# Designing a minibinder against YuxK

The target is YuxK, a putative DCC family thiol-disulfide oxidoreductase from Roseibium.

Target sequence: MITVFYDGKCGLCSREINYFKNRQPLKSIAWCDIARDPSVLSQRNILQSEALMFMRVEDETGKVHSRVDAFIVMWGQFRGWRMLARFLSLPGVHALANTAYGYFARRRFEGYGHCKVAAENDGVTVPDLLRKNK

Starting binder: MKELIKRLIRFIRRMIRRTRRRIRRLERRLRRVRRRRRRGSEREEREERRLERRIEFARDLADIFKMMVAYLKYDLAQD

Here is the predicted structure of the unmutated complex.
């Protein structure tokens, strides 16, 4: 079973997750809304603010992936999207995608109040979050 | 930066239109194959399954492009 930790209070993020919830994955997926229920993150030593900044996906071995790697794991469970996941795995493409994702993730995080509150509660700043999750 | 993002959105929207036109062409072809399938010929069944897979892939590609546009539009609205 794969576990996806997503931001249910982000309309854009929720839209993507709802799209995948309506499709049949190759492996079972547990969908965890960590914006509303961050308790599952404590068991993995992940701060709510960290999971809000960069999406986290736990694979079947228990390894937690972040940034583009998380998308690669999730998208790899859906037939048409698996080819995109393979493309993102190319070394040059992977590095570029992580850089682009960092830029858009930062702007998304700064645009939502619940993300700022989570950062305050965790005692971290946006630059800290961008560095921590590398 | 905003002008670059707007240019990317226009480009990606063009790709969505091209992909949708491809989907319509494949769907028309699939309907022809299904109408002429009299006996369930193995060749015709293989072609039908092949077209179905190509349509599914093209629909996924269009969905990917739509999500990219949604993310880019969100970024523009941040200003």
């Amino acid at each position: 079973m794969i576990t996806v930790f997503y931001d249910g209070k982000c309309g854009l993020c929720s839209r993507e997750i709802n799209y995948f919830k309506n499709r049949q994955p190759l492996k079972s997926i547990a969908w965890c809304d960590i914006a509303r229920d961050p308790s599952v993150l404590s068991q993995r030593n992940i701060l709510q603010s960290e999971a809000l900044m960069f999406m986290r996906v736990e694979d079947e071995t228990g390894k937690v992936h972040s940034r583009v790697d998380a998308f690669i794991v999730m998208w790899g469970q859906f037939r048409g999207w698996r080819m995109l996941a393979r493309f993102l795995s190319l070394p040059g493409v992977h590095a570029l995608a992580n850089t682009a994702y960092g830029y858009f993730a930062r702007r998304r995080f700064e645009g939502y109040g619940h993300c700022k509150v989570a950062a305050e509660n965790d005692g971290v700043t946006v630059p800290d979050l961008l560095r921590k999750n590398k | 930066m905003k002008e670059l993002i707007k240019r990317l959105i226009r480009f990606i929207r063009r790709m969505i239109r091209r992909t949708r036109r491809r989907i319509r062409r494949l769907e028309r072809r699939l309907r022809r194959v299904r109408r002429r399938r009299r006996r369930g010929s193995e060749r015709e069944e293989r072609e039908e399954r092949r077209l179905e897979r190509r349509i599914e892939f093209a629909r996924d590609l269009a969905d990917i492009f739509k999500m990219m546009v949604a993310y880019l539009k969100y970024d523009l609205a941040q200003d």

All structures and outcomes here are computed predictions, and none has been confirmed by experiment.

## The binder's second helix and tail

Problem: What would you expect if M67F were applied to the starting binder?

Solution: Expect stronger binding. The starting design cannot be placed reliably on the target, whereas Phe67, on the binder's second helix, settles against target Arg15, Glu16 and Tyr19. Its broad, rigid ring probably helps fix an orientation. This variant becomes the parent sequence, the best design so far and the basis for further substitutions.

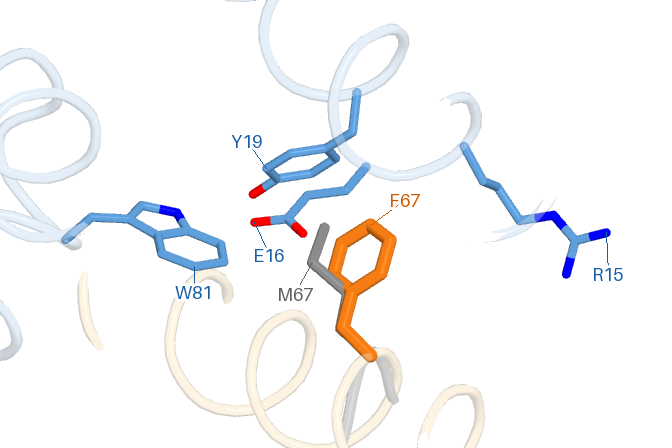
M67F beside target Arg15, Glu16, Tyr19 and Trp81, with the old side chain gray, the new one orange and target residues blue. Throughout, dashed lines are the polar contacts of just the one model drawn; only those that persist from model to model count as bonds in the text.

Problem: Does D79S disrupt the binder's association with the target?

Solution: No, predicted association is about the same. Asp79, in the binder's tail, forms a salt bridge with target Arg107, which serine only grazes. That charge pair seems dispensable, but the parent sequence stays.

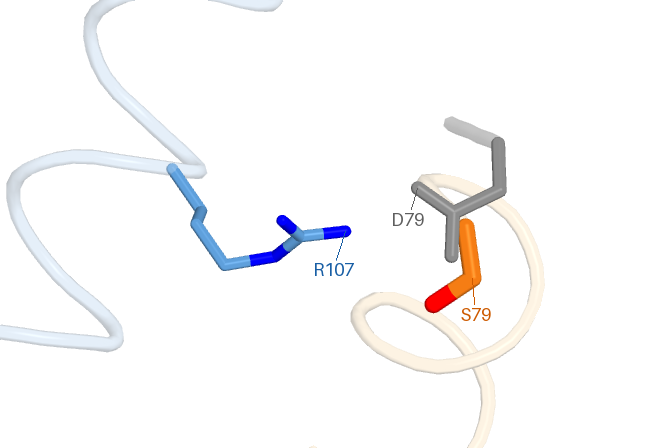
D79S near target Arg107.

Problem: If F57N, D60E and L72V were made together, would binding suffer?

Solution: Yes, predicted binding suffers, and the placement becomes uncertain. In the parent sequence, Phe57 rests on target Gly80 and Met83, and Leu72 on target Phe104. Asp60 pairs with target Arg23, hydrogen-bonds to the Gly80 backbone and lies against Gly80 and Trp81. Shrinking the hydrophobic side chains or lengthening the acid could each be responsible.

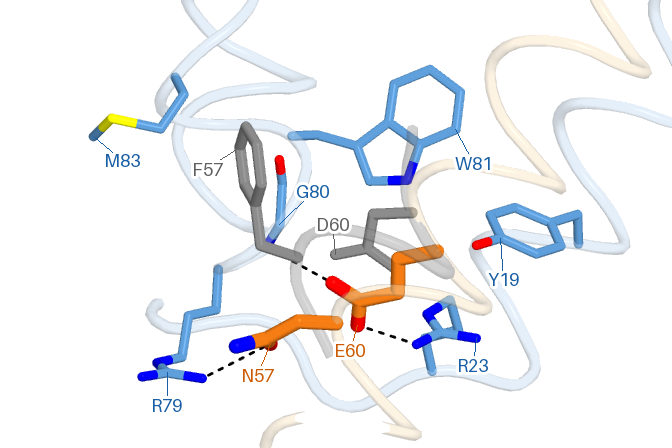
D60E and F57N with target Tyr19, Arg23, Arg79, Gly80, Trp81 and Met83.

Problem: Does Q78E push the binder's affinity up or down?

Solution: Down, in the prediction. Gln78 hydrogen-bonds to the backbone of target Arg107, and with glutamate no dependable arrangement emerges. Glutamate cannot donate a hydrogen bond as an amide can, and its charge may be unwelcome near target Glu110.

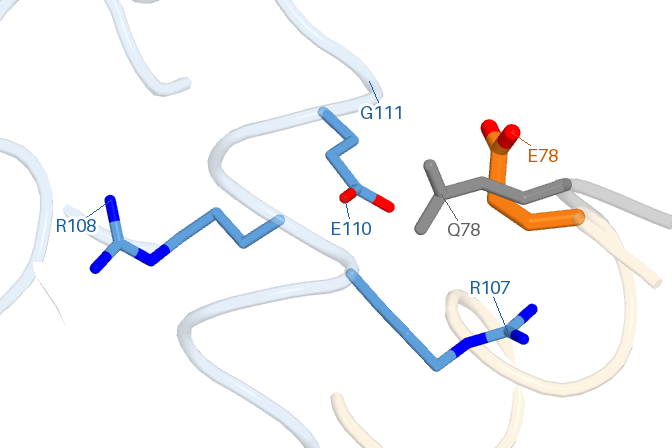
Q78E near target Arg107, Arg108, Glu110 and Gly111.

## Around target Tyr19 and Glu16

Problem: How does D63E change affinity for the target?

Solution: It probably lowers it, by the model's estimate. Asp63 lies against target Tyr19 and hydrogen-bonds to it, while the Glu63 variant finds no settled position. The charge is unchanged, so the extra methylene presumably spoils the geometry.

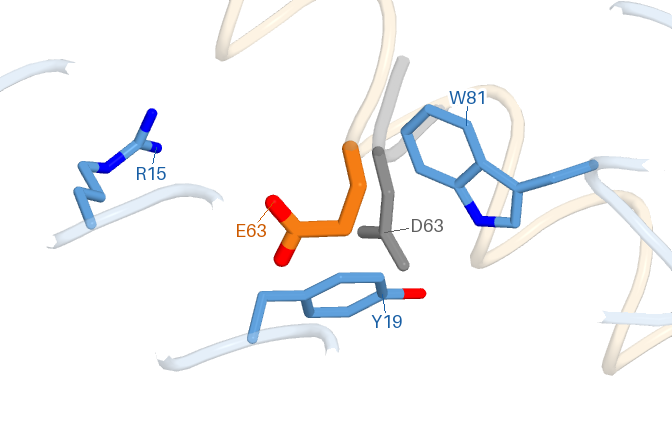
D63E with target Arg15, Tyr19 and Trp81.

Problem: Where does the F67L variant stand relative to the parent sequence?

Solution: Behind it in predicted binding. Phe67 covers target Arg15, Glu16 and Tyr19, but leucine leaves the complex poorly defined. Hydrophobicity alone seems insufficient, and a shorter, branched side chain may not reach across this surface.

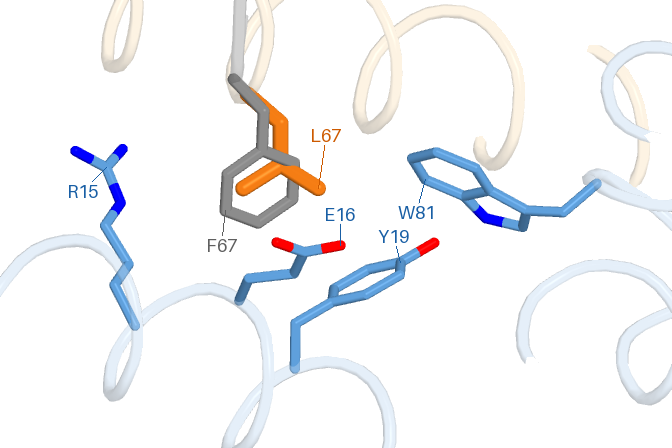
F67L with target Arg15, Glu16, Tyr19 and Trp81.

Problem: What would you expect from F57Q, Y71V and Q78T together?

Solution: Expect weaker binding, with no reliable placement. The substitutions remove the Phe57 ring from target Gly80 and Met83, the Tyr71 side chain that touches target Leu12 and hydrogen-bonds to Glu16, and the Gln78 amide that reaches the target's Arg107 backbone. Their separate costs are unknown.

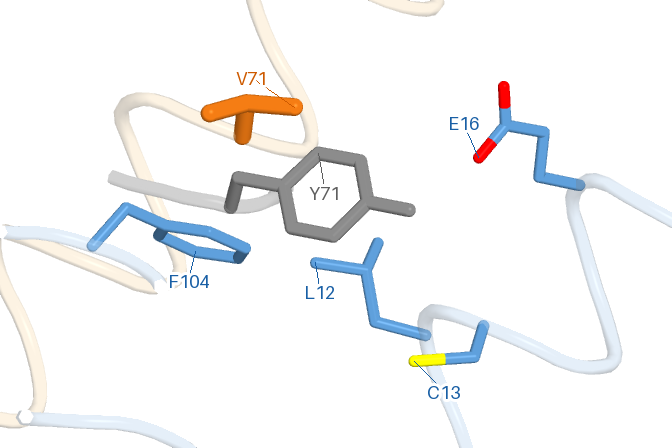
Y71V with target Leu12, Cys13, Glu16 and Phe104.

Problem: Do D60Y, D63W and Y71W together disrupt association?

Solution: Yes, predicted association is severely disrupted, and the binder has no clear position. The variant gives up the side chains that link Asp60 to target Arg23 and Gly80, Asp63 to target Tyr19, and Tyr71 to target Glu16. Every replacement is bulkier, so crowding is plausible, though no single substitution can be blamed.

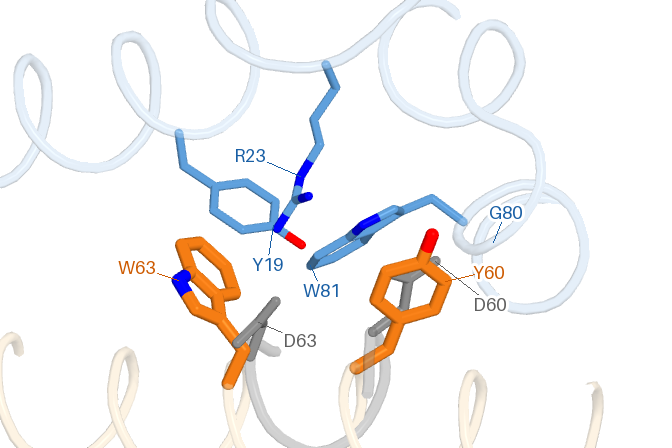
D60Y and D63W with target Tyr19, Arg23, Gly80 and Trp81.

## The Trp81 patch and the Arg107 helix

Problem: If D60G were made, would binding suffer?

Solution: Yes, modelled binding suffers, and the placement turns doubtful. Glycine gives up the salt bridge to target Arg23, the hydrogen bond to Gly80 and the side chain lying against Gly80 and Trp81. It also tends to loosen helices, so the lost charge need not be the cause.

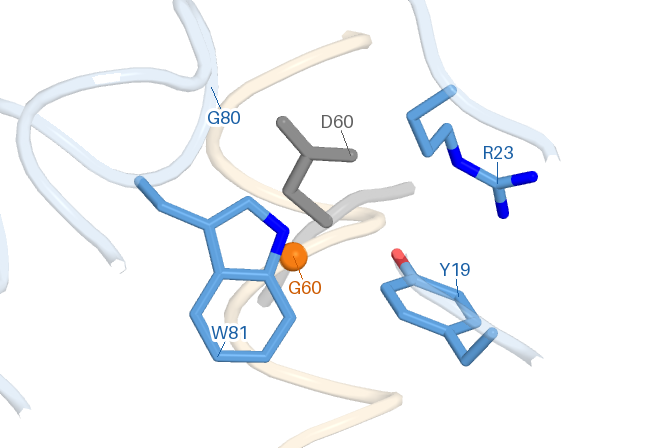
D60G with target Tyr19, Arg23, Gly80 and Trp81.

Problem: Does Y74F move affinity up or down?

Solution: Neither direction, the prediction suggests. Both rings sit against target Leu12, Arg108 and Tyr112, so the hydroxyl appears to add little. The parent sequence keeps Tyr74.

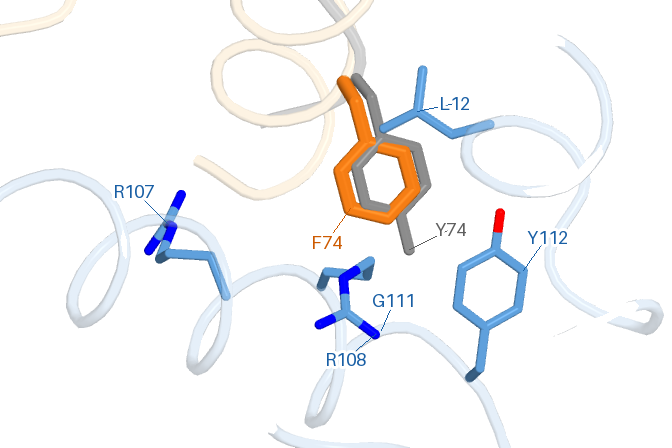
Y74F with target Leu12, Arg107, Arg108, Gly111 and Tyr112.

Problem: How does I64F change affinity for the target?

Solution: It raises predicted affinity by a large margin. Ile64 touches only target Trp81, whereas Phe64 also reaches Trp75 and Leu84. The larger ring probably fills this aromatic, hydrophobic patch more completely. I64F joins M67F in the parent sequence.

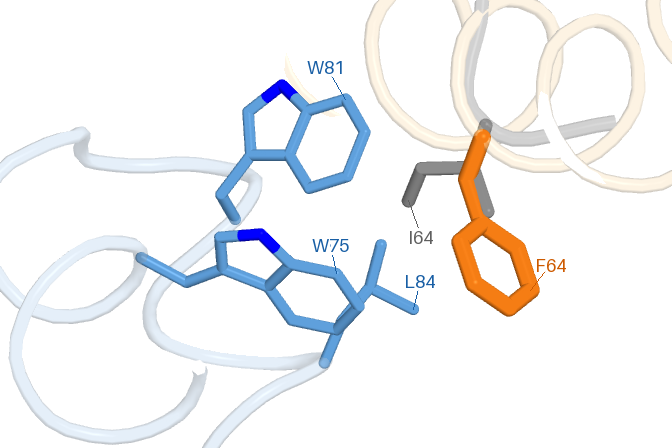
I64F with target Trp75, Trp81 and Leu84.

Problem: Where does the D75M variant stand against the parent sequence?

Solution: Level in predicted binding, and it is not kept. Met75 still lies against target Tyr103, Phe104 and Arg107, but loses the aspartate's hydrogen bonds and its salt bridge to Arg107. Binder Tyr71 gains contact with target Phe104 as Leu72 loses it, and binder Tyr74 leaves target Tyr112. Nonpolar contact may make up for the lost polar bonds.

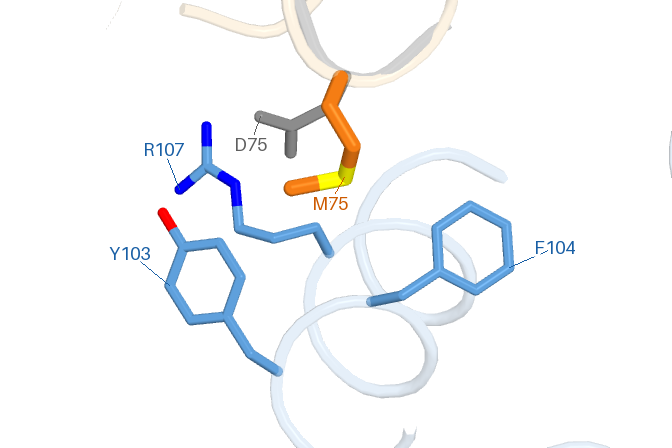
D75M with target Tyr103, Phe104 and Arg107.

Problem: What would you expect if R53H were applied?

Solution: Expect roughly unchanged binding. Binder Arg53 sits close to the like-charged target Arg79, while histidine makes no lasting contact. Any repulsion appears minor, and the parent sequence stays.

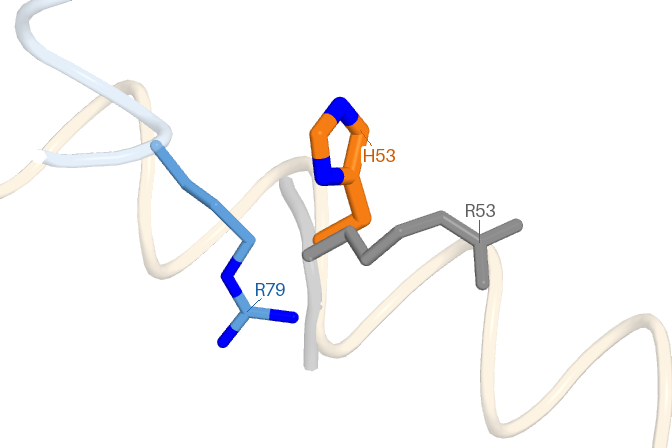
R53H near target Arg79.

Problem: Does F67M disrupt association?

Solution: No, predicted association is essentially unaffected. Methionine touches target Glu16, Tyr19 and Trp81, just as Phe67 now does, although binder Asp75 slips off target Tyr103. The ring helped in the starting design, so Phe64 probably now anchors the helix well enough for either residue to serve. Phe67 is retained.

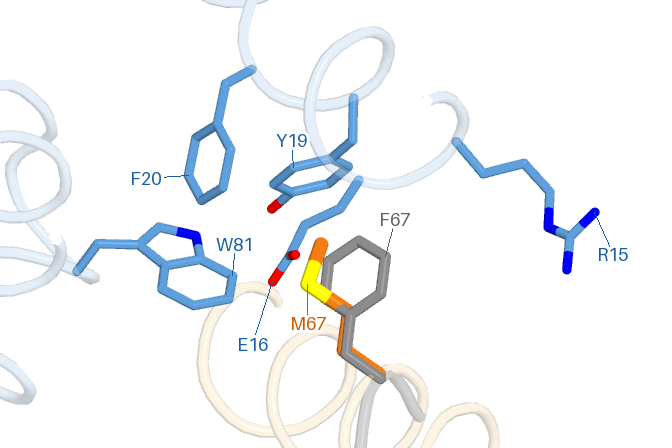
F67M with target Arg15, Glu16, Tyr19, Phe20 and Trp81.

## Both ends of the binding face

Problem: If D60A, Y71Q and Y74W were made together, would binding suffer?

Solution: No, predicted binding improves, and all three enter the parent sequence. Ala60 stays against target Gly80 and Trp81 without the aspartate's polar bonds, suggesting that a small, helix-friendly residue suffices. Gln71 trades target Leu12 and Glu16 for contact with Phe104 and a hydrogen bond to Arg108. Trp74 keeps target Leu12, Arg108 and Tyr112 and extends to Arg107 and Gly111.

Elsewhere, binder Glu56 meets target Arg79, while binder Phe57 leaves target Gly80 and binder Asp75 leaves target Tyr103. The broader tryptophan ring may contribute, but the gain belongs to the combination.

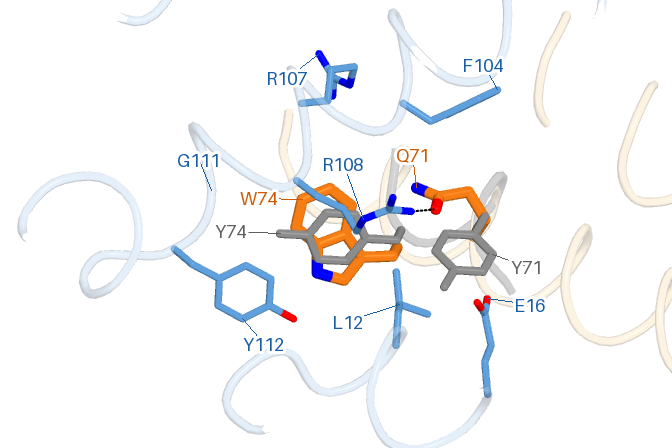
Y74W and Y71Q with target Leu12, Glu16, Phe104, Arg107, Arg108, Gly111 and Tyr112.

Problem: Do R53D, D75M and Q78N together push affinity up or down?

Solution: Neither way in the model, so the parent sequence stands. Asp53 gains a salt bridge to target Arg79, where Arg53 now makes no steady contact. Met75 loses the polar bonds to target Arg107 but adds contact with Tyr103, and binder Trp74 gains a hydrogen bond to target Tyr112. Asn78 only brushes target Arg107, as Gln78 does by now. These changes may cancel, or each may matter little.

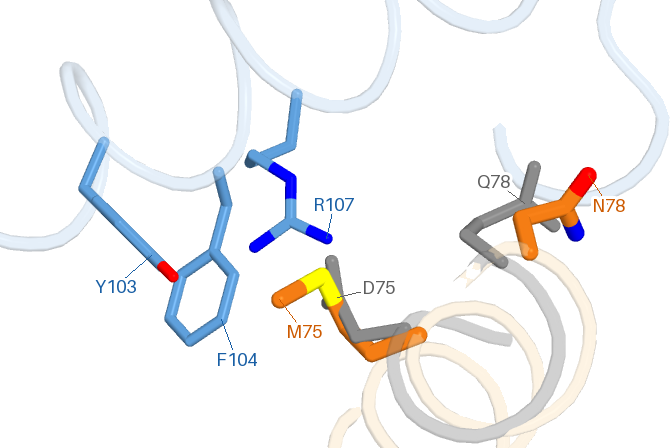
D75M and Q78N with target Tyr103, Phe104 and Arg107.

Problem: How do A62V, F67M and Q71H together change affinity?

Solution: They leave predicted affinity about the same and are not adopted. Binder position 62 stays clear of the target, and Met67 preserves the contacts with target Glu16, Tyr19 and Trp81. His71 swaps target Phe104 and Arg108 for Leu12 and a hydrogen bond to Glu16, while binder Asp75 regains its bond to target Tyr103. Position 71 seems able to use either set of partners.

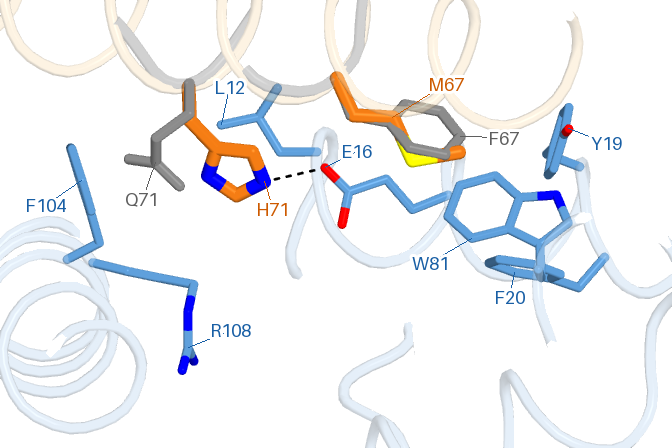
F67M and Q71H with target Leu12, Glu16, Tyr19, Phe20, Trp81, Phe104 and Arg108.

Problem: Where does the variant with F57L, Q71E and D75K stand against the parent sequence?

Solution: Far behind in predicted binding, with no trustworthy placement. In the parent sequence, Phe57 rests on target Met83 and Leu84, Gln71 bonds to target Arg108, and Asp75 pairs with target Arg107. Lys75 could repel that arginine, Glu71 could repel target Glu16, and Leu57 may cover less surface. These possibilities cannot be separated.

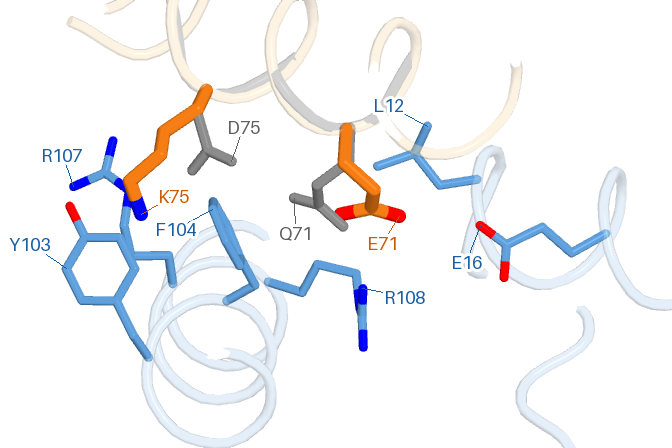
Q71E and D75K, laid onto the parent sequence's pose, with target Leu12, Glu16, Tyr103, Phe104, Arg107 and Arg108.

## What the target wants from a binder

The best design carries D60A, I64F, M67F, Y71Q and Y74W. It has a confidently modelled interface and is predicted to bind far better than the start.

Final binder: MKELIKRLIRFIRRMIRRTRRRIRRLERRLRRVRRRRRRGSEREEREERRLERRIEFARALADFFKFMVAQLKWDLAQD

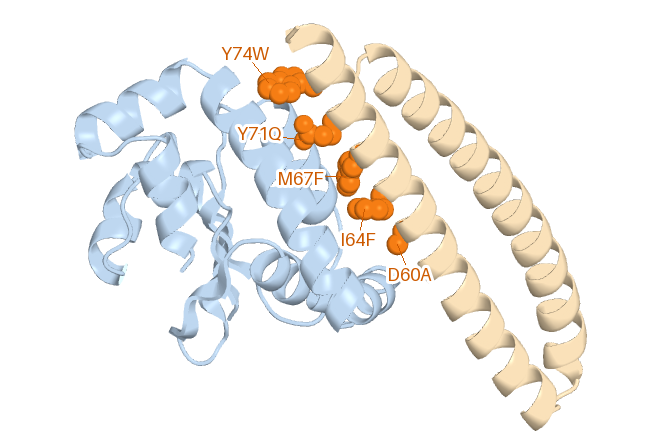
The final complex, with the target pale blue, the binder pale orange and side chains that differ from the start as orange spheres.

The predictions favor an interface carried by the binder's second helix. The clearest preference is for phenylalanine at binder position 64, against target Trp75 and Trp81. Phe67 covers target Glu16, Tyr19 and Trp81, and methionine can stand in once Phe64 is present. Between these rings and the small Ala60, which fits against target Gly80 and Trp81, the short Asp63 bonds to target Tyr19.

Further along, the predictions favor an aromatic residue at binder position 74, between target Leu12 and the Arg107 to Tyr112 stretch, with tryptophan in the best combination. Position 71 accommodates a neutral hydrogen-bonding residue such as glutamine or histidine. Binder Phe57, on target Met83 and Leu84, and Leu72, on target Phe104, add hydrophobic contact, though neither is tested alone.

Salt bridges seem to count for less. Binder Glu56 pairs with target Arg79, and Asp75 and Asp79 with target Arg107, but removing either aspartate changes little.

The substitutions to avoid, each unfavorable alone in the parent sequence where it is tried, are D60G, D63E, F67L and Q78E. Combinations also warn, less specifically, against bulky rings at binder positions 60 and 63, acid at 71 and positive charge at 75.